Designing a minibinder against a DUF5615 domain-containing protein

The target is a DUF5615 domain-containing protein from Chloroflexota: MSLRLYLDDCAFSHVLRRLLREAGHDVETPADVVPPLTGKTDLAHWLHAKAVGRVILTRNPKDFEALHTQDPVHSGVLAIDLDNDPTRDMHHRDVVRAIANLEATGVTIAGGFWSLNSYRW

The starting binder is: MRALRRLAELRRRYRGPLREVLELFERRARLNARGELPDSVYEAYYRLIRAEAERIIRSPRASPEERREARRVYEEAREIYEEQRREEERAAR

A model of the two together, with the target as the first chain:
Amino acid sequence: MSLRLYLDDCAFSHVLRRLLREAGHDVETPADVVPPLTGKTDLAHWLHAKAVGRVILTRNPKDFEALHTQDPVHSGVLAIDLDNDPTRDMHHRDVVRAIANLEATGVTIAGGFWSLNSYRW
Amino acid sequence: MRALRRLAELRRRYRGPLREVLELFERRARLNARGELPDSVYEAYYRLIRAEAERIIRSPRASPEERREARRVYEEAREIYEEQRREEERAAR
Repeated sequence: MSLRLYLDDCAFSHVLRRLLREAGHDVETPADVVPPLTGKTDLAHWLHAKAVGRVILTRNPKDFEALHTQDPVHSGVLAIDLDNDPTRDMHHRDVVRAIANLEATGVTIAGGFWSLNSYRW
Repeated sequence: MRALRRLAELRRRYRGPLREVLELFERRARLNARGELPDSVYEAYYRLIRAEAERIIRSPRASPEERREARRVYEEAREIYEEQRREEERAAR
């Protein structure tokens, strides 16, 4: 299965984008938006993703969790959190695998706030 | 174009919770008018204004004043959007 993803500024990496696209996902970054949203606020990214029906992929879970709590009507938020042990932080391939694992559960991603760290199988 | 002038004026004077979505909408209205943004993407931002206004109107936390303002902003944005669509249809002839 594939997702329509929007990477926030903190999640963006040329390598991560490539790996997600190789996995079959439709990936948009802030630089791909017309006009670009590079460097804009989390609210701008969130509003954009809602408008275009994209699942947000973020490394800034607190801000997006707050937005989700205020308004659960969206296409979904996928959060990458830092581990207390930095040697256990998710690498790009771990992120791609966690997304695939989440998809394999069959859950409805829309309207949810999902910690990808919980799907590191 | 008259619709774009109205939209810029609305965005500049409005200070409420819809300000950010109006900014996103205005930027895209300008690009769409120049043929630099697909109509479907521009329409998605117009529909976002409606969705955000409805959220405020239905929120138990919103004051009566906030609800009236959200309705007013949406109605003006709708009029501007429709005017721009008519202007684009005429120009495409």

All structures and binding effects described here come from computation, and none has been measured.

What does Arg27Trp + Leu31Ala do to the starting binder? Arg27 rests on target Pro35, near the like-charged Lys40, and Leu31 lies against target Val34 and Pro35.

Prediction: The design binds far more weakly. It has no reliable placement on the target, so contacts cannot tell us why. The starting binder remains the parent sequence.

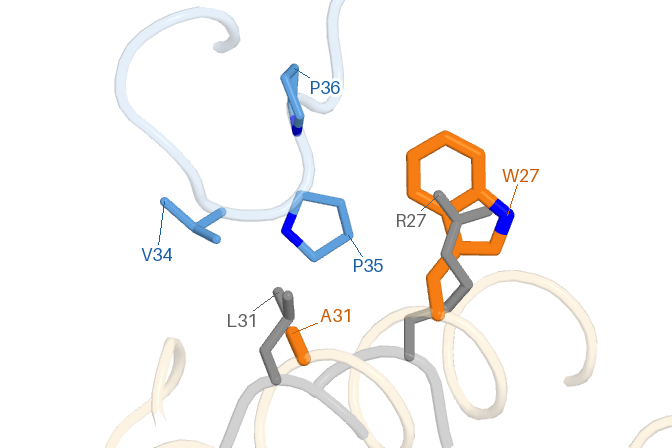
Arg27Trp + Leu31Ala near target Val34, Pro35 and Pro36, with old side chains gray, new ones orange and target residues blue. The close-ups each come from a single predicted structure, whose polar contacts are dashed; the text counts only contacts that most of the models share.

How does Pro17Ile + Arg28Phe + Leu37Thr fare? Pro17 has no lasting target contact, Arg28 leans on target Pro35, and binder Leu37 meets target Val34.

Prediction: It scores far below the parent sequence, with no clear binding mode. Threonine offers a valine less nonpolar surface than leucine does, but any of these mutations could be responsible.

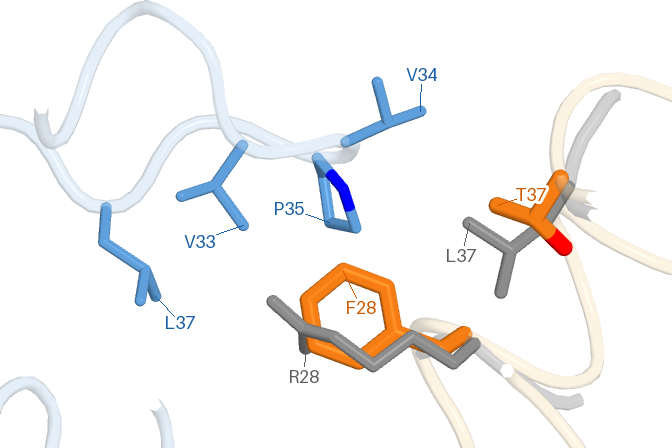
Arg28Phe + Leu37Thr laid onto the earlier pose, by target Val33, Val34, Pro35 and Leu37.

What about Pro17Ile + Arg27Trp + Glu88Ala? Neither Pro17 nor Glu88 steadily touches the target, while Arg27 sits on target Pro35 near Lys40.

Prediction: This design binds more tightly and becomes the parent sequence. Ile17 reaches target Leu43 and Leu47, although binder Glu20 loses touch with Leu47. Trp27 keeps the Pro35 contact without a positive charge beside Lys40, and Ala88 makes no steady contact. Added nonpolar packing and reduced repulsion are both plausible reasons, but their shares cannot be separated.

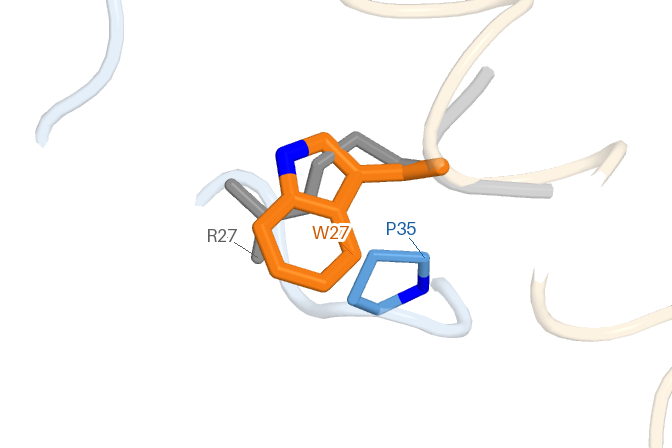
Arg27Trp beside target Pro35.

Where does Leu31Phe + Glu52Val lead? Leu31 covers target Val34 and Pro35. Glu52 touches target Leu47 and forms a salt bridge with Lys50, though it also lies near the like-charged Asp71.

Prediction: A large loss, and the binder's position becomes uncertain. Valine cannot keep the salt bridge, and phenylalanine may crowd the target loop.

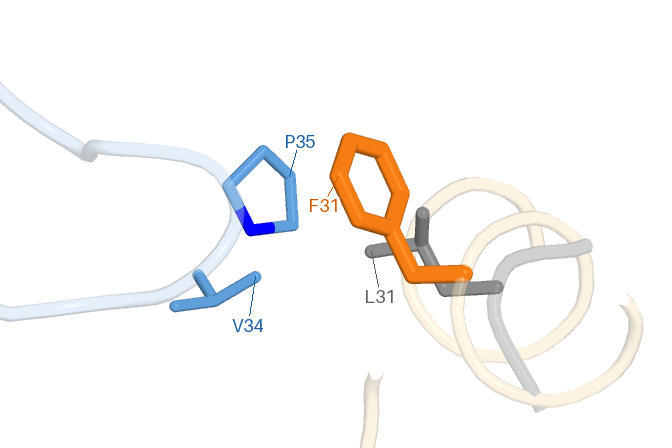
Leu31Phe next to target Val34 and Pro35.

What follows from Arg28Val + Tyr45Phe + Arg55Phe? Arg28 contacts target Pro35, Tyr45 lies against target His48 and Ala51 and hydrogen-bonds to the histidine, and Arg55 pairs with target Asp71.

Prediction: The combination is strongly unfavorable and yields no dependable complex. It removes both the tyrosine hydroxyl and the charge facing Asp71, so lost polar bonds are a reasonable suspect.

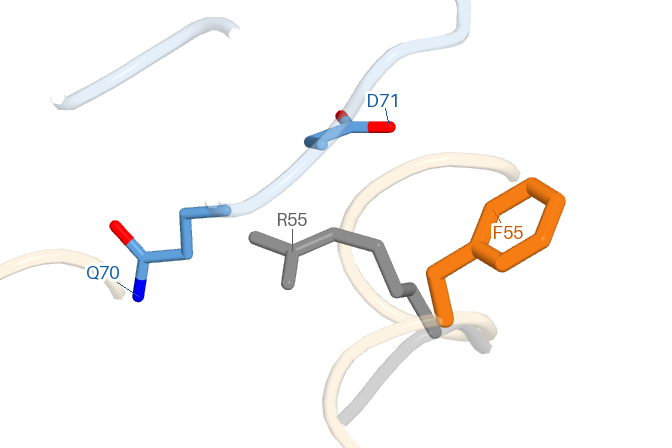
Arg55Phe laid onto the earlier pose, near target Gln70 and Asp71.

How does the binder respond to Glu20Arg + Leu48Tyr + Arg55His? Glu20 touches target Leu43, Leu48 nestles among target Leu47, Lys50 and Ala51, and Arg55 bridges to target Asp71.

Prediction: Binding is much weaker, with no settled arrangement. Tyrosine may be too large for the leucine's space, and the shorter, mostly neutral histidine is a poor substitute in a salt bridge.

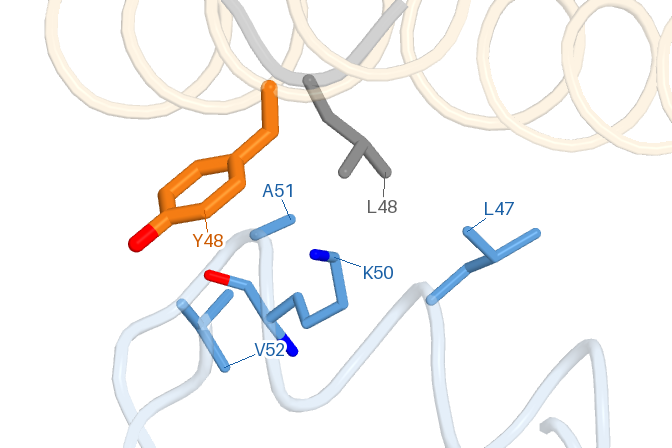
Leu48Tyr laid onto the earlier pose, among target Leu47, Lys50, Ala51 and Val52.

What would you expect of Leu31Phe + Tyr45Lys? Leu31 contacts target Val34 and Pro35, and Tyr45 engages target His48 and Ala51.

Prediction: The design falls far below the parent sequence and cannot be placed reliably. Lysine trades a flat ring for a flexible, charged chain on a partly nonpolar surface. Phe31 has now appeared in two large losses, though never alone.

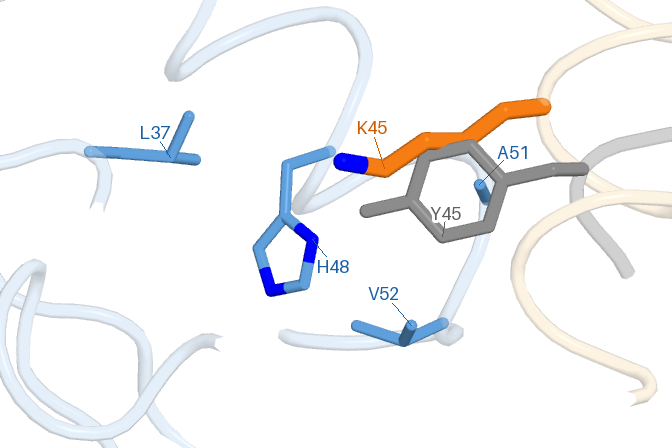
Tyr45Lys near target Leu37, His48, Ala51 and Val52.

And Glu20Trp + Ala44Leu? Glu20 lies on target Leu43, while binder Ala44 only grazes target Ala51.

Prediction: This pair is highly unfavorable, leaving no trustworthy pose. Both side chains grow, and there may be too little room for them against the target helix.

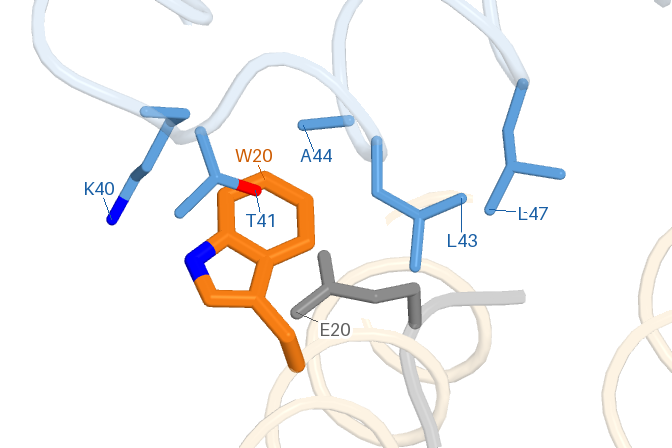
Glu20Trp beside target Lys40, Thr41, Leu43, Ala44 and Leu47.

What comes of Glu20His + Leu31Met + Leu48Gln? Glu20 meets target Leu43, Leu31 meets target Val34 and Pro35, and Leu48 meets target Leu47, Lys50 and Ala51.

Prediction: The result is a large loss, without a well-defined complex. Glutamine would put a polar amide against largely nonpolar neighbors, which is one possible cause among several.

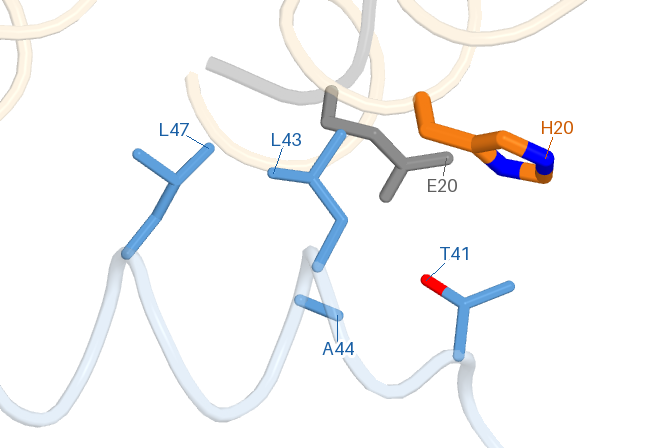
Glu20His by target Thr41, Leu43, Ala44 and Leu47.

What does Leu31Ala do by itself? The leucine spans target Val34 and Pro35.

Prediction: The design scores above the parent sequence and replaces it. Ala31 touches only Pro35, but binder Glu20 gains contact with target Ala44 and Leu47, and binder Leu24 with target Ala44. The smaller side chain may let this helix settle closer. Background evidently matters: Trp27 and Ala31 were a large predicted loss in the starting binder, yet work together alongside Ile17 and Ala88.

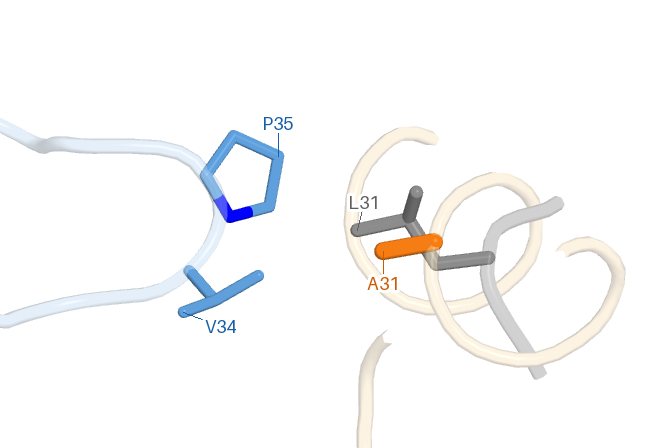
Leu31Ala facing target Val34 and Pro35.

How about Arg28Phe + Glu83Ala? Arg28 now hydrogen-bonds to the backbone of target Pro35 as well as resting on it. Glu83 has no steady partner on the target.

Prediction: This design binds much more weakly. Phe28 spreads over target Val33, Val34, Pro35 and Leu37, while Ala83 still has no steady contact. Binder Val21 reaches target Leu47, and Trp27 bonds to the backbone of target Pro35 and Pro36. More contacts need not mean better predicted binding, and the loss of arginine's hydrogen bond may outweigh them.

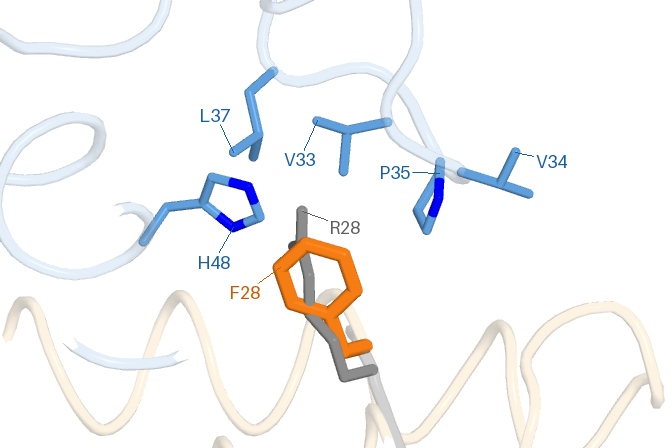
Arg28Phe among target Val33, Val34, Pro35, Leu37 and His48.

What is the effect of Leu37Thr + Tyr42Phe? Binder Leu37 now just brushes target Val34, and Tyr42 makes no lasting target contact.

Prediction: It scores far below the parent sequence. The mutated positions touch the target no more than before, but others shift. Arg28 moves its backbone bond from target Pro35 to Val34, Glu52 no longer lies on target Leu47, and Arg55 stops packing against target Asp71. Binder Val21 and Trp27 gain contacts with target Leu47 and Leu37, respectively. The cost may be indirect, through how the binder's helices are held.

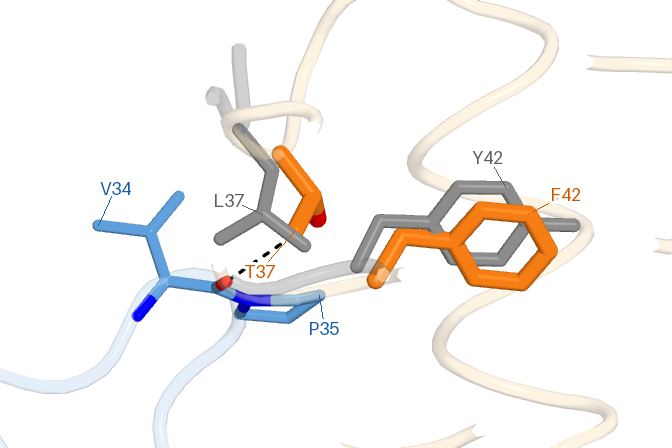
Leu37Thr + Tyr42Phe, with target Val34 and Pro35.

What happens with Trp27Arg + Arg28Asp + Ala31Leu? All three existing residues touch target Pro35, and Arg28 also bonds to its backbone.

Prediction: A large loss, with the binder docked differently. Arg27 pairs with target Asp81, Asp28 hydrogen-bonds to target Ser115 and Ser118, and Leu31 contacts target Glu65, His68 and Phe113. Arg27 and Leu31 both occurred in the original pose, which casts suspicion on Asp28, whose carboxylate cannot donate a hydrogen bond to a backbone carbonyl.

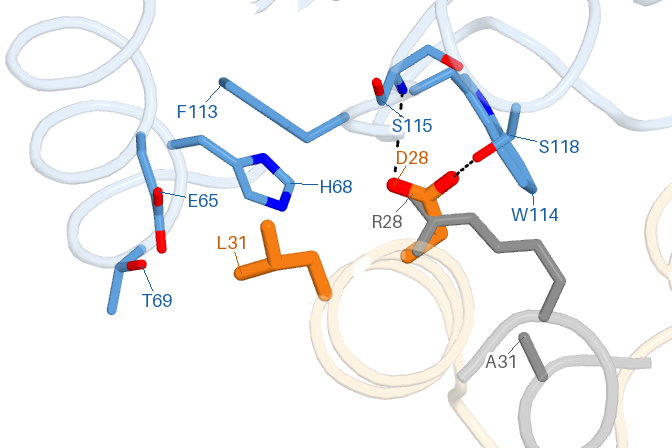
Arg28Asp + Ala31Leu, with the old binder laid onto the new pose, near target Glu65, His68, Phe113, Ser115 and Ser118.

How does Arg28Asp + Gly35Pro + Glu36Met compare? Arg28 holds target Pro35. In the binder's loop, Gly35 has no steady target contact and Glu36 skims target Val34.

Prediction: Binding is far weaker, and no convincing pose emerges. Arginine's backbone bond is again unavailable, and a rigid proline in place of glycine could also distort the loop.

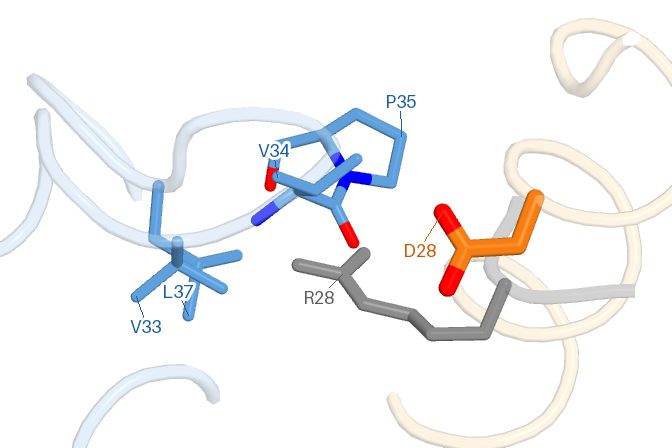
Arg28Asp laid onto the earlier pose, by target Val33, Val34, Pro35 and Leu37.

What do you make of Glu20Tyr + Arg28Gln? Glu20 now hydrogen-bonds to target Thr41 and lies along Leu43, Ala44 and Leu47, while Arg28 bonds to the target's Pro35 backbone.

Prediction: The pair is strongly unfavorable, with the binding mode unresolved. Tyrosine may not fit where glutamate does. Glutamine can donate hydrogen bonds, but may lack arginine's reach.

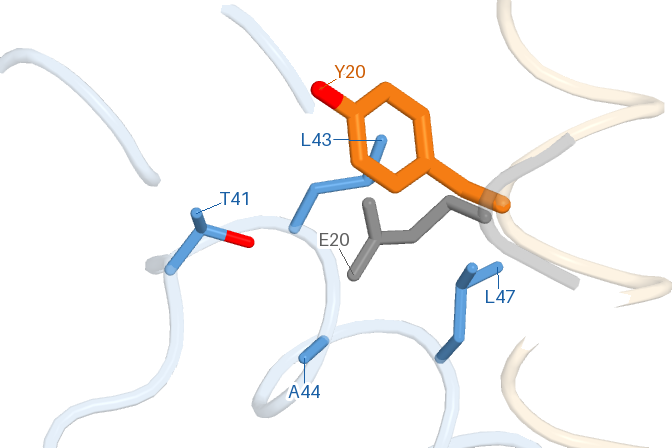
Glu20Tyr against target Thr41, Leu43, Ala44 and Leu47.

Where does Leu48Gly + Glu52Met + Arg55Glu take us? Leu48 sits among target Leu47, Lys50 and Ala51, while Glu52 and Arg55 form salt bridges with target Lys50 and Asp71, respectively.

Prediction: It scores far lower and has no reliable pose. Glycine removes a packing side chain and tends to destabilize helices, neither salt bridge can persist, and Glu55 would face a like charge. Any of these could contribute.

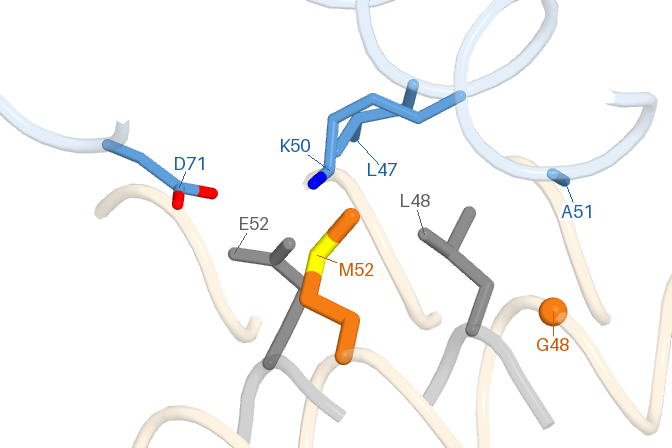
Glu52Met + Leu48Gly near target Leu47, Lys50, Ala51 and Asp71.

What does Tyr42Phe + Glu83Ala bring? Neither Tyr42 nor Glu83 is in steady contact with the target.

Prediction: A gain, and both mutations are carried forward. Neither new residue steadily touches the target, and binder Tyr45 loses its packing on target His48 while keeping the hydrogen bond, so contacts do not explain the improvement. Each mutation appeared earlier in a large loss, which suggests, without proving, that their partners Leu37Thr and Arg28Phe were the costly ones.

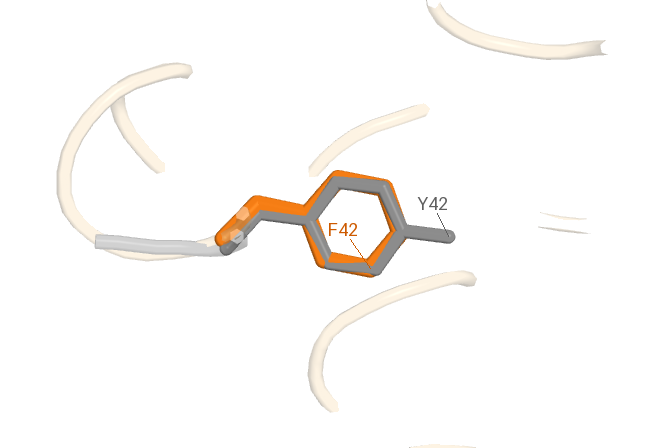
Tyr42Phe, with no target residue close enough to be drawn.

That design is the best overall. It carries Pro17Ile + Arg27Trp + Leu31Ala + Tyr42Phe + Glu83Ala + Glu88Ala and is predicted to bind far more tightly than the starting binder, with a confidently modelled interface: MRALRRLAELRRRYRGILREVLELFEWRARANARGELPDSVFEAYYRLIRAEAERIIRSPRASPEERREARRVYEEAREIYEAQRREAERAAR

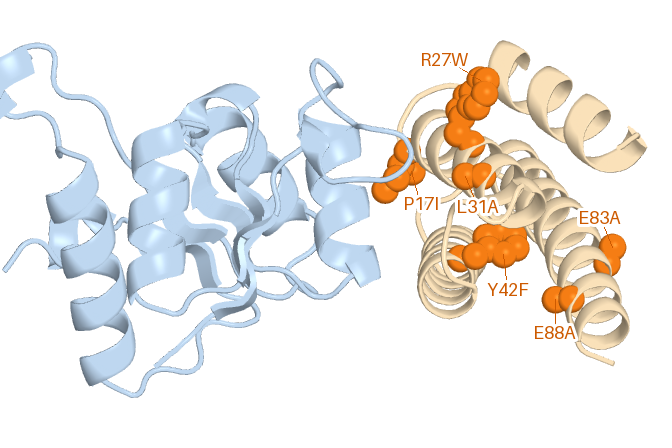
The whole final complex, with the target pale blue, the binder pale orange and side chains that differ from the start as orange spheres.

What, then, does this target want from a binder? The predictions favor aliphatic side chains around target Leu47, supplied by Ile17, Leu24 and Leu48. At the target's Val34 and Pro35 loop, they favor a small alanine at binder position 31, a leucine at 37, and a long hydrogen-bond donor, Arg28, for the backbone. Trp27 is retained, although it is not among the final interface contacts.

Around this core, the favored design uses matched polar partners: binder Glu20 with target Thr41, Glu23 with Lys40, Tyr45 with His48, Glu52 with Lys50, and Arg55 with Asp71.

The predictions disfavor designs that replace Glu20, Arg28 or Leu48, put phenylalanine at 31 or threonine at 37, or strip the polar groups from 45, 52 and 55. Those changes were all tried in combination, so the warnings are less certain for any single position, and a mutation's computed effect can depend on the rest of the sequence.